Researcher: The target is a STAS/SEC14 domain-containing protein from Candidatus Zambryskibacteria.

Target sequence: MTEGETDLRVNVGADDVVNVTIGGDLIMENLSQFTEWTENLKKTIKETFLKKNKKVLVLADISGLRKYDSEVMVQLATTMRENEPYVFRNATYGGSQYVKMAEDVVAALSGRNNLKSFKTREEALNWLTEESS

Starting minibinder: MSEELKELTRKIEELLKESGMPPKNVGRIWRAFAGFIYLAAADDPENGEEAAESFARIIIRALEYYIEERRRAQ

Co-folded model of the target and the binder:
């Protein structure tokens, strides 16, 4: 893995889960790339919502995420707030303890209770697909 | 704890009170911040406080944005 490199991907699986990869160094040097990517993510989520006529499930692989700058955290919190009408649940997996702490701050700031982190993809997917009470 | 980190901690407390954020979310931020401080000091005793200060500034900026956004939405 190259220092300073990002790994930012979005794809909608056959099960209509929005699969997200957020990895590498998310630093000021690549903030414009990250910001553009979050616009594409928002578009994908909204289009999936409109296609299914129901709020979407998001599954994010953060196992490769190494670094966050403050502006990236602000952009993520903003993106989550703007996505509120379209997302039922967000699950992340594979993140470090530092990344998990940052994620908890983002979750609290977004005002959403629908973001959780898990150690494994299987655990994350199980939570995403369990019936709500 | 450094004087800078103490000051940043006091600022976070002030902003959390101003935010009107539900107690459970306030607690979530405090636990994340406390955990970060502990882990950073354990990982790098020489520079861990500087990392914690950086995280504190991220929290402050995010809380300021949260407060402003809710004010405009009113």
């Amino acid at each position: 893995m190259t220092e300073g490199e990002t790994d930012l991907r979005v794809n909608v699986g056959a099960d209509d889960v929005v699969n997200v990869t957020i990895g590498g160094d998310l630093i000021m040097e690549n903030l414009s790339q990250f910001t553009e990517w979050t616009e594409n993510l928002k578009k994908t989520i909204k289009e999936t919502f409109l296609k299914k006529n129901k709020k979407v499930l998001v599954l994010a692989d953060i196992s490769g995420l190494r670094k966050y700058d403050s502006e990236v955290m602000v952009q993520l919190a903003t993106t989550m707030r703007e996505n509120e009408p379209y997302v039922f649940r967000n699950a992340t997996y594979g993140g470090s303890q530092y990344v998990k702490m940052a994620e908890d701050v983002v979750a609290a700031l977004s005002g959403r209770n629908n973001l959780k982190s898990f150690k494994t993809r299987e655990e994350a997917l199980n939570w995403l697909t369990e019936e709500s009470s | 704890m450094s004087e800078e980190l103490k000051e940043l901690t006091r600022k976070i407390e002030e902003l959390l009170k101003e935010s009107g954020m539900p107690p459970k979310n306030v607690g979530r931020i405090w636990r994340a911040f406390a955990g970060f401080i502990y882990l950073a000091a354990a990982d790098d005793p020489e520079n861990g406080e500087e990392a914690a200060e950086s995280f504190a500034r991220i929290i402050i900026r995010a809380l300021e944005y949260y407060i402003e956004e809710r004010r405009r939405a009113q």

Modeller: All structures and binding effects here are computed predictions, not measurements.

Researcher: What does leucine in place of Arg61 do, in the binder's third helix?

Modeller: It gives a predicted loss. Arg61 forms a salt bridge with the target's Glu71 and rests against Val74, whereas the shorter, uncharged leucine only grazes Ser70. The binder's Arg28, Phe55 and Ala62 also lose some packing, so the cost may be spread across the interface. The starting design remains the parent.

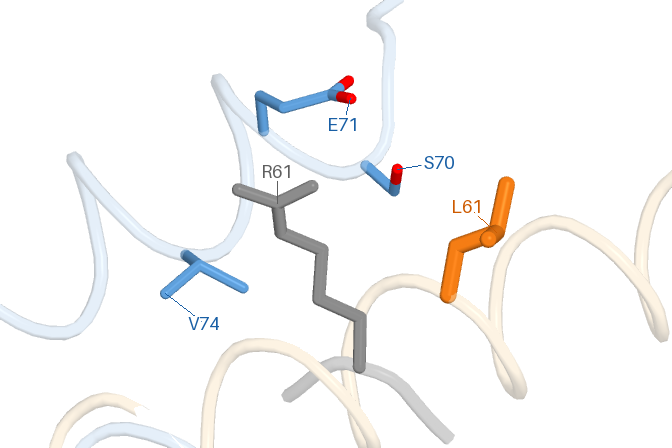
Leucine in place of Arg61 near the target's Ser70, Glu71 and Val74, with the old side chain gray, the new one orange and target residues blue. In every panel, a dashed line is a polar contact in that particular model; the discussion ignores those that don't recur across predictions.

Researcher: And leucine in place of Phe55, in the same helix?

Modeller: Predicted affinity is far lower. Phe55 lies against the target's Met101, Ala102 and Val105, and with leucine the binder has no reliable placement. Leucine is also hydrophobic, so this patch probably needs the size or flat shape of the ring. Phe55 stays.

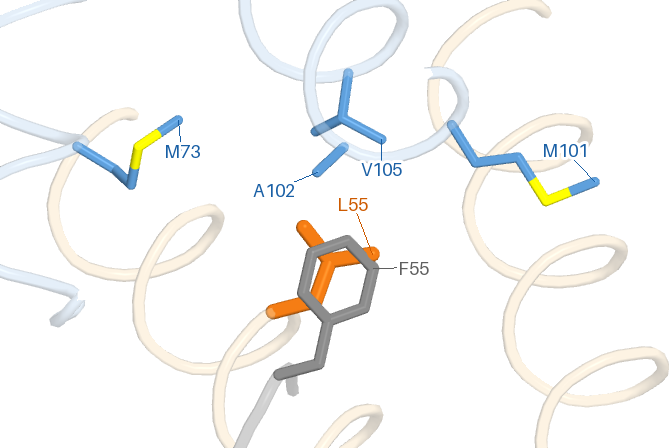
Leucine in place of Phe55, with the target's Met73, Met101, Ala102 and Val105.

Researcher: What about aspartate in place of Arg28, in the second helix?

Modeller: The candidate ranks about level with the parent. Arg28 makes a salt bridge with the target's Asp104 and a hydrogen bond to the Leu115 backbone, while aspartate just brushes Ala108. New hydrogen bonds, from binder Asn25 to the target's Ala108 backbone and from binder Tyr65 to the target's Glu71, may offset these and other losses. The swap is not kept.

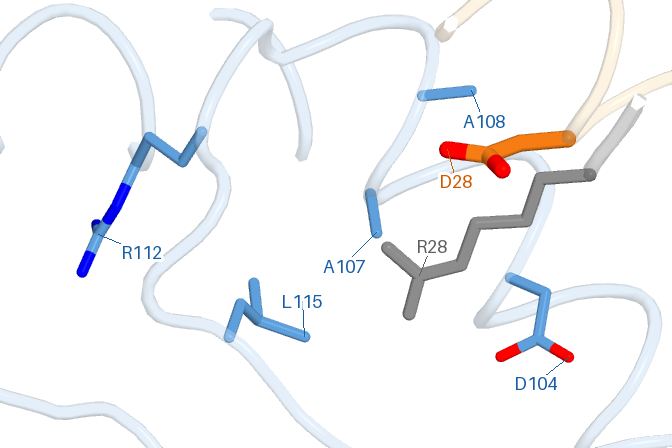
Aspartate in place of Arg28, with the target's Asp104, Ala108 and Leu115.

Researcher: Suppose we put methionine in place of Ala62, in the third helix.

Modeller: Predicted affinity is essentially unchanged. Alanine touches the target's Leu109, and the long, flexible methionine extends that to Met73, Val74, Val105 and Val106. Meanwhile the binder's Phe55 loses touch with Val105, so the added packing may partly displace existing packing. The parent keeps alanine.

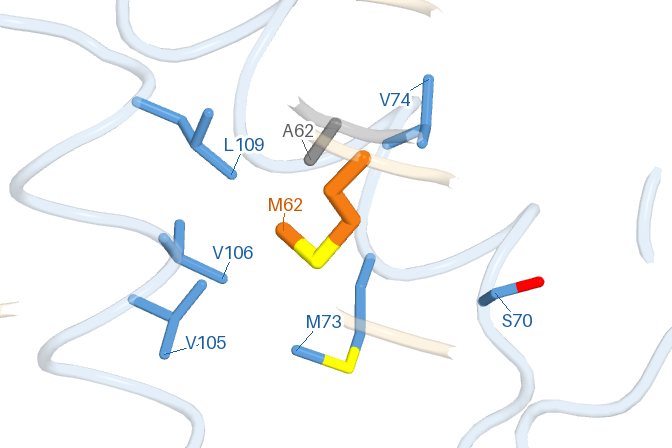
Methionine in place of Ala62, among the target's Met73, Val74, Val105, Val106 and Leu109.

Researcher: How about alanine in place of Asp43, in the second helix, with tyrosine in place of Arg70, in the third?

Modeller: The pair is predicted to destabilize the complex severely, leaving its arrangement uncertain. Asp43 hydrogen-bonds to the target's Tyr98, which an alanine side chain cannot do. Arg70 sits near the target's Arg81, and removing that like charge might seem useful. Losing the hydrogen bond is a plausible cause, but the swaps cannot be separated. Neither is kept.

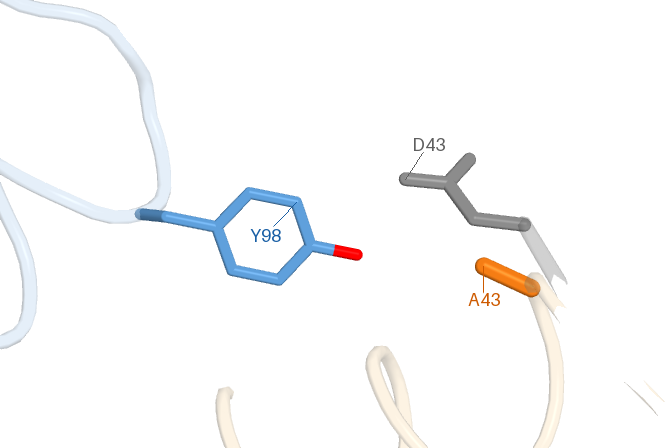
Alanine in place of Asp43 beside the target's Tyr98, with the variant laid onto the parent's pose.

Researcher: What happens with tyrosine in place of Phe36, in the second helix, and lysine in place of Arg61?

Modeller: Together they give a predicted gain. Tyrosine keeps phenylalanine's contacts with the target's Tyr98 and Met101 while adding a hydroxyl to the ring. Lysine gives up Glu71 and Val74 on the target and only skims Ser70. These contacts don't explain the gain, and neither swap can take the credit alone. Since this candidate also lacks the Glu71 salt bridge, its absence may not be the whole reason leucine fares poorly at 61. Both swaps enter the new parent.

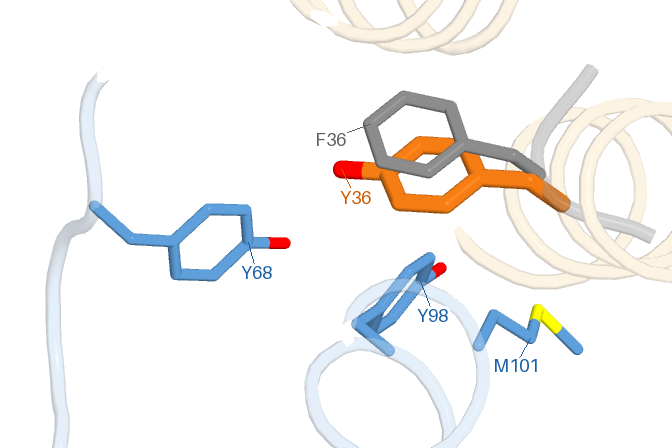
Tyrosine in place of Phe36, with the target's Tyr68, Tyr98 and Met101.

Researcher: And aspartate in place of Asn25, in the second helix?

Modeller: The prediction hardly moves. Both side chains rest against the target's Ala108. They are nearly the same shape, and this contact seems indifferent to the added charge. Asn25 stays.

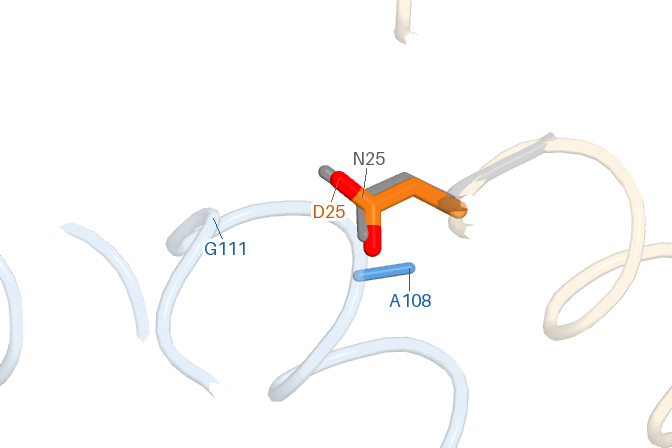
Aspartate in place of Asn25, near the target's Ala108 and Gly111.

Researcher: What does lysine in place of Ile58 do, in the third helix?

Modeller: It is predicted to stabilize the complex. In the starting design, isoleucine touches the target's Ser70 and Met73. Lysine instead reaches the loop residue Tyr68, lying against it and hydrogen-bonding to its backbone. A long carbon chain with an amino tip can do both jobs, which probably explains the gain. The binder's Arg28 also picks up contact with the target's Ala108. This candidate becomes the parent.

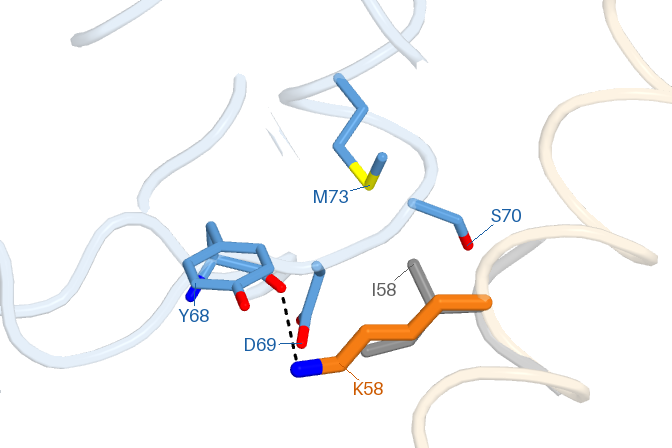
Lysine in place of Ile58, with the target's Tyr68, Ser70 and Met73.

Researcher: How about lysine in place of Arg28, plus alanine in place of Asn47, in the loop after the second helix?

Modeller: There is no clear predicted change. In this parent, Arg28 has its salt bridge with the target's Asp104 and a hydrogen bond to the Arg112 backbone. Lysine loses both but still lies against Asp104 and Ala108. Position 47 has no persistent target contact with either residue. The parent stands.

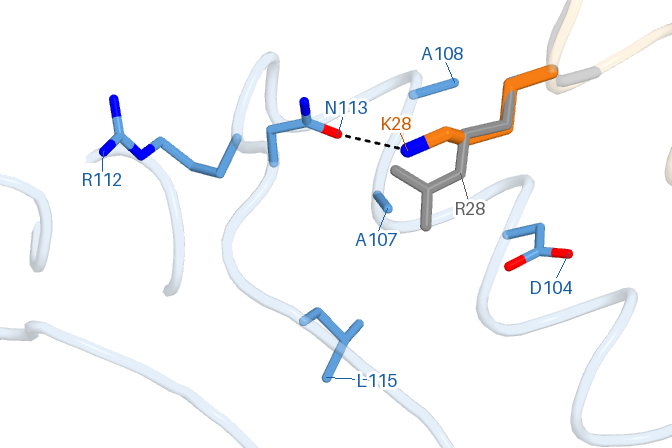
Lysine in place of Arg28, with the target's Asp104, Ala108 and Arg112.

Researcher: Take alanine in place of Leu16, in the first helix, together with aspartate in place of Asn25.

Modeller: That combination is expected to hurt. Residue 25 still touches the target's Ala108, and neither residue at 16 makes steady contact with the target. Aspartate alone is neutral in the previous parent, so suspicion falls on the alanine. Removing a large hydrophobic side chain may loosen the binder's own fold, though the interface contacts cannot show that. Both swaps are dropped.

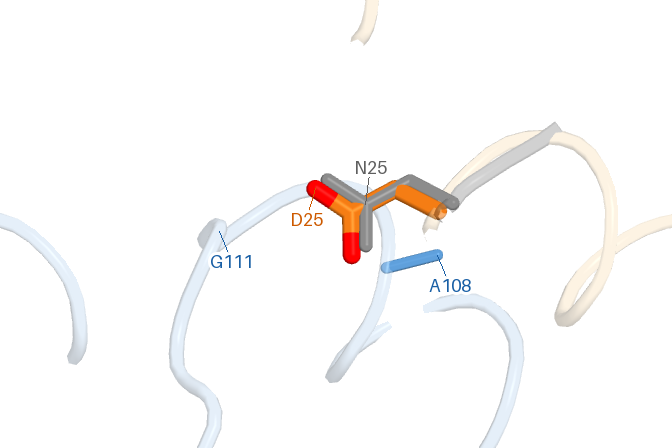
Aspartate in place of Asn25, beside the target's Ala108 and Gly111.

Researcher: What about alanine in place of Arg72, near the end of the third helix?

Modeller: Predicted affinity stays about the same. Neither side chain engages the target consistently, so the interface appears to have little use for this charge. The swap is not carried forward.

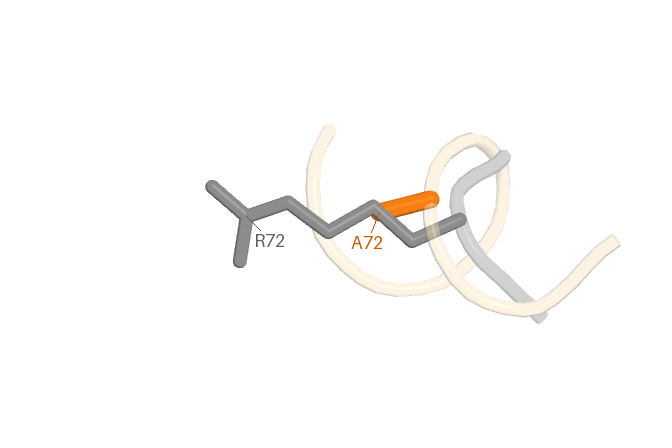
Alanine in place of Arg72, with no target residue close enough to draw.

Researcher: And histidine in place of Ala32, in the second helix, with phenylalanine in place of Ala62?

Modeller: This candidate ranks far lower, and the binder's position on the target becomes unclear. Ala32 sits against the target's Met101, while Ala62 now lightly touches Ser70, Val74 and Leu109. Rigid rings at these sites could crowd the interface. Methionine fits at 62 in the starting design, but it can bend in ways phenylalanine cannot. Either swap or both could be responsible, and both alanines stay.

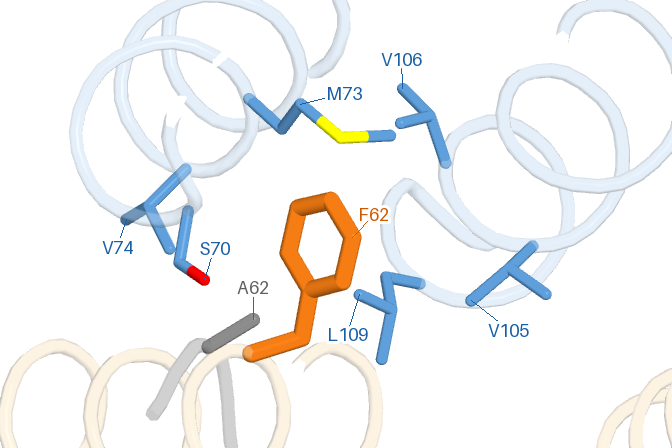
Phenylalanine in place of Ala62, among the target's Ser70, Met73, Val74, Val105 and Leu109.

Researcher: What does lysine in place of Arg28 do by itself?

Modeller: It is predicted to be neutral. Again it keeps contact with the target's Asp104 and Ala108 without the salt bridge or the hydrogen bond to Arg112. Along with the aspartate result, that suggests arginine's polar contacts add little net benefit here. The parent retains Arg28.

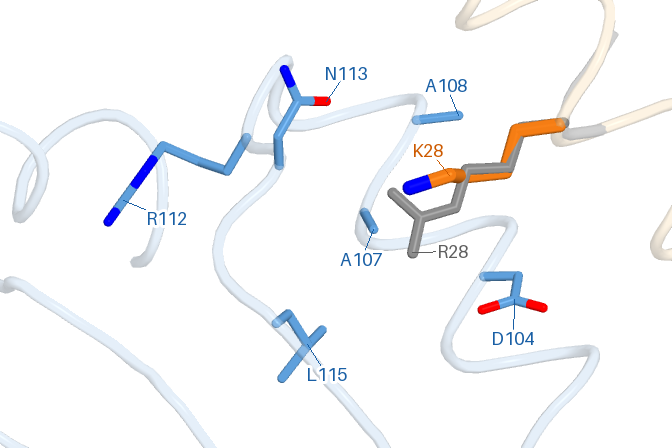
Lysine in place of Arg28, near the target's Asp104, Ala108 and Arg112.

Researcher: How about aspartate in place of Asn25, paired with aspartate in place of Glu49, in the third helix?

Modeller: The ranking is much the same. Contact between residue 25 and the target's Ala108 persists, and position 49 has no stable target contact before or after. This parent evidently tolerates Asp25, which strengthens the case that losing Leu16 causes the earlier predicted loss. Neither swap is adopted.

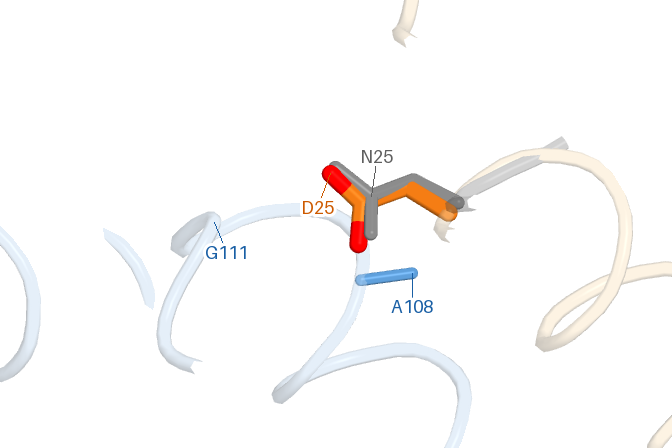
Aspartate in place of Asn25, with the target's Ala108 and Gly111.

Researcher: And glutamate in place of Ala34, in the second helix?

Modeller: It is expected neither to help nor to hurt. Neither residue holds a contact with the target. The binder's Ile29 gains contact with the target's Val105 as Arg28 loses Ala108, apparently an even trade. Ala34 stays.

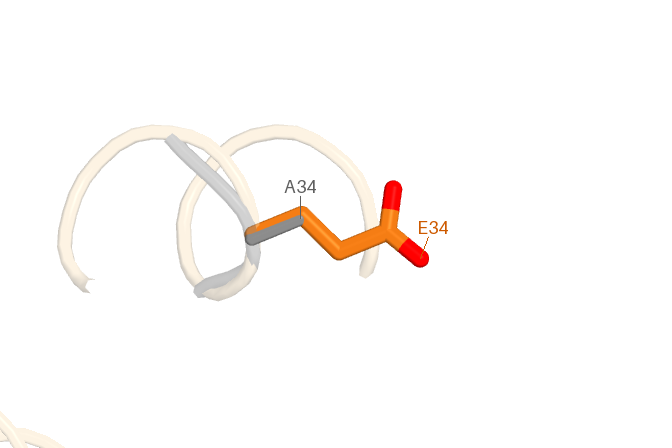
Glutamate in place of Ala34, with no target residue near enough to show.

Researcher: What happens with tryptophan in place of Tyr36 and histidine in place of Tyr66, in the third helix?

Modeller: The result is a large predicted loss. Tryptophan still meets the target's Tyr98 and Met101, and histidine still meets Leu109. Elsewhere, binder Tyr65 loses a hydrogen bond to the target's Glu71, and binder Arg28 slips off the target's Ala108. The bulkier ring at 36 or the smaller, more polar one at 66 may fit less well, but the contacts don't account for so large a drop. Both tyrosines remain.

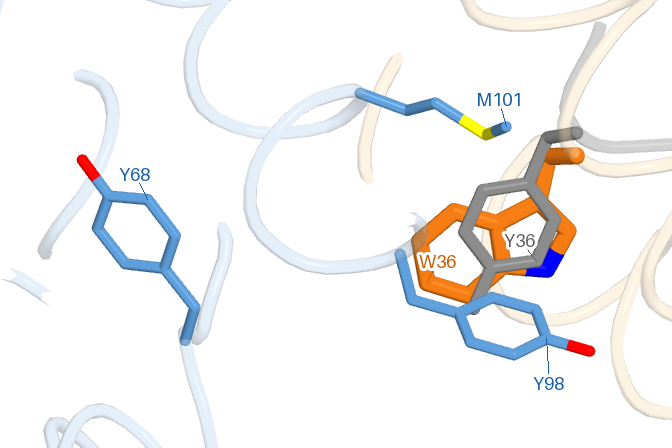
Tryptophan in place of Tyr36, with the target's Tyr68, Tyr98 and Met101.

Researcher: What about arginine in place of Lys11, in the first helix?

Modeller: No real change is predicted. The swap preserves the positive charge at a position without lasting target contact. The parent is unchanged.

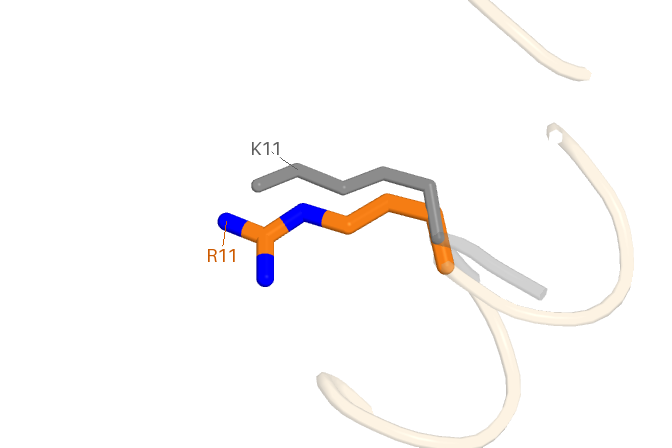
Arginine in place of Lys11, with no target residue within drawing range.

Researcher: And asparagine in place of Phe55 with glycine in place of Ile59, both in the third helix?

Modeller: Predicted affinity falls sharply, and no dependable bound arrangement emerges. Phe55 covers the target's Met101 and Ala102, and Ile59 covers Val105. Asparagine is small and polar, while glycine has no side chain and tends to weaken helices. The pair probably strips away central hydrophobic packing. That agrees with the leucine result at 55, though glycine's share is unknown. Neither is kept.

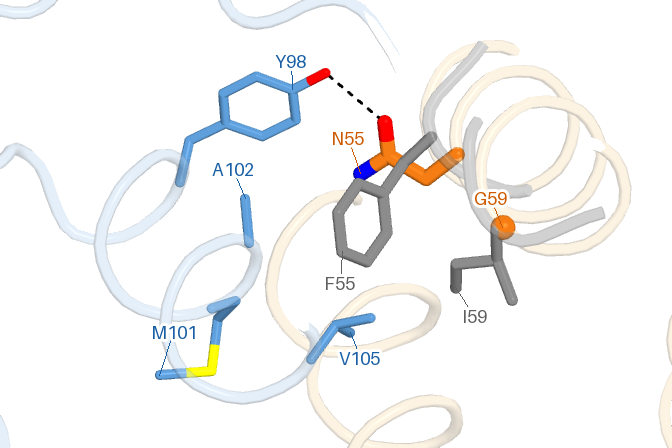
Asparagine in place of Phe55 and glycine in place of Ile59, with the target's Tyr98, Met101, Ala102 and Val105.

Researcher: Which design comes out best overall?

Modeller: The one carrying Tyr36, Lys58 and Lys61. It ranks far higher than the start, and its interface is predicted with confidence.

Final sequence: MSEELKELTRKIEELLKESGMPPKNVGRIWRAFAGYIYLAAADDPENGEEAAESFARKIIKALEYYIEERRRAQ

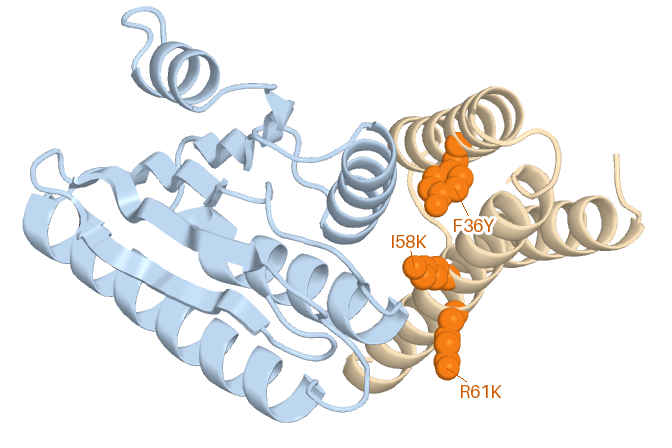
The final complex, with the target pale blue, the binder pale orange and the side chains that differ from the start as orange spheres.

Researcher: So what does this target want from a binder?

Modeller: The predictions favor hydrophobic cover for the target helix bearing Tyr98, Met101, Ala102, Val105, Ala108 and Leu109. The binder supplies it through Phe55, the clearest single requirement, supported by Met21, Ile29, Ala32, Tyr36, Leu39, Ile59 and Tyr66.

Around that patch, they favor lysine at 58, long enough to reach the target's Tyr68 backbone. Tyrosine at 36 and lysine at 61 are favored as a pair. The best design also has hydrogen bonds from binder Asp43, Tyr65 and Glu69 to the target's Tyr98, Glu71 and Thr78, respectively, though their separate value is untested. Positions 25 and 28 tolerate changes in charge.

The predictions argue against shrinking Phe55, putting leucine at 61 and, probably, trimming Leu16. They also disfavor rings at both 32 and 62, tryptophan at 36 with histidine at 66, and alanine at 43 with tyrosine at 70. Extra contacts alone, as with methionine at 62, need not raise predicted affinity.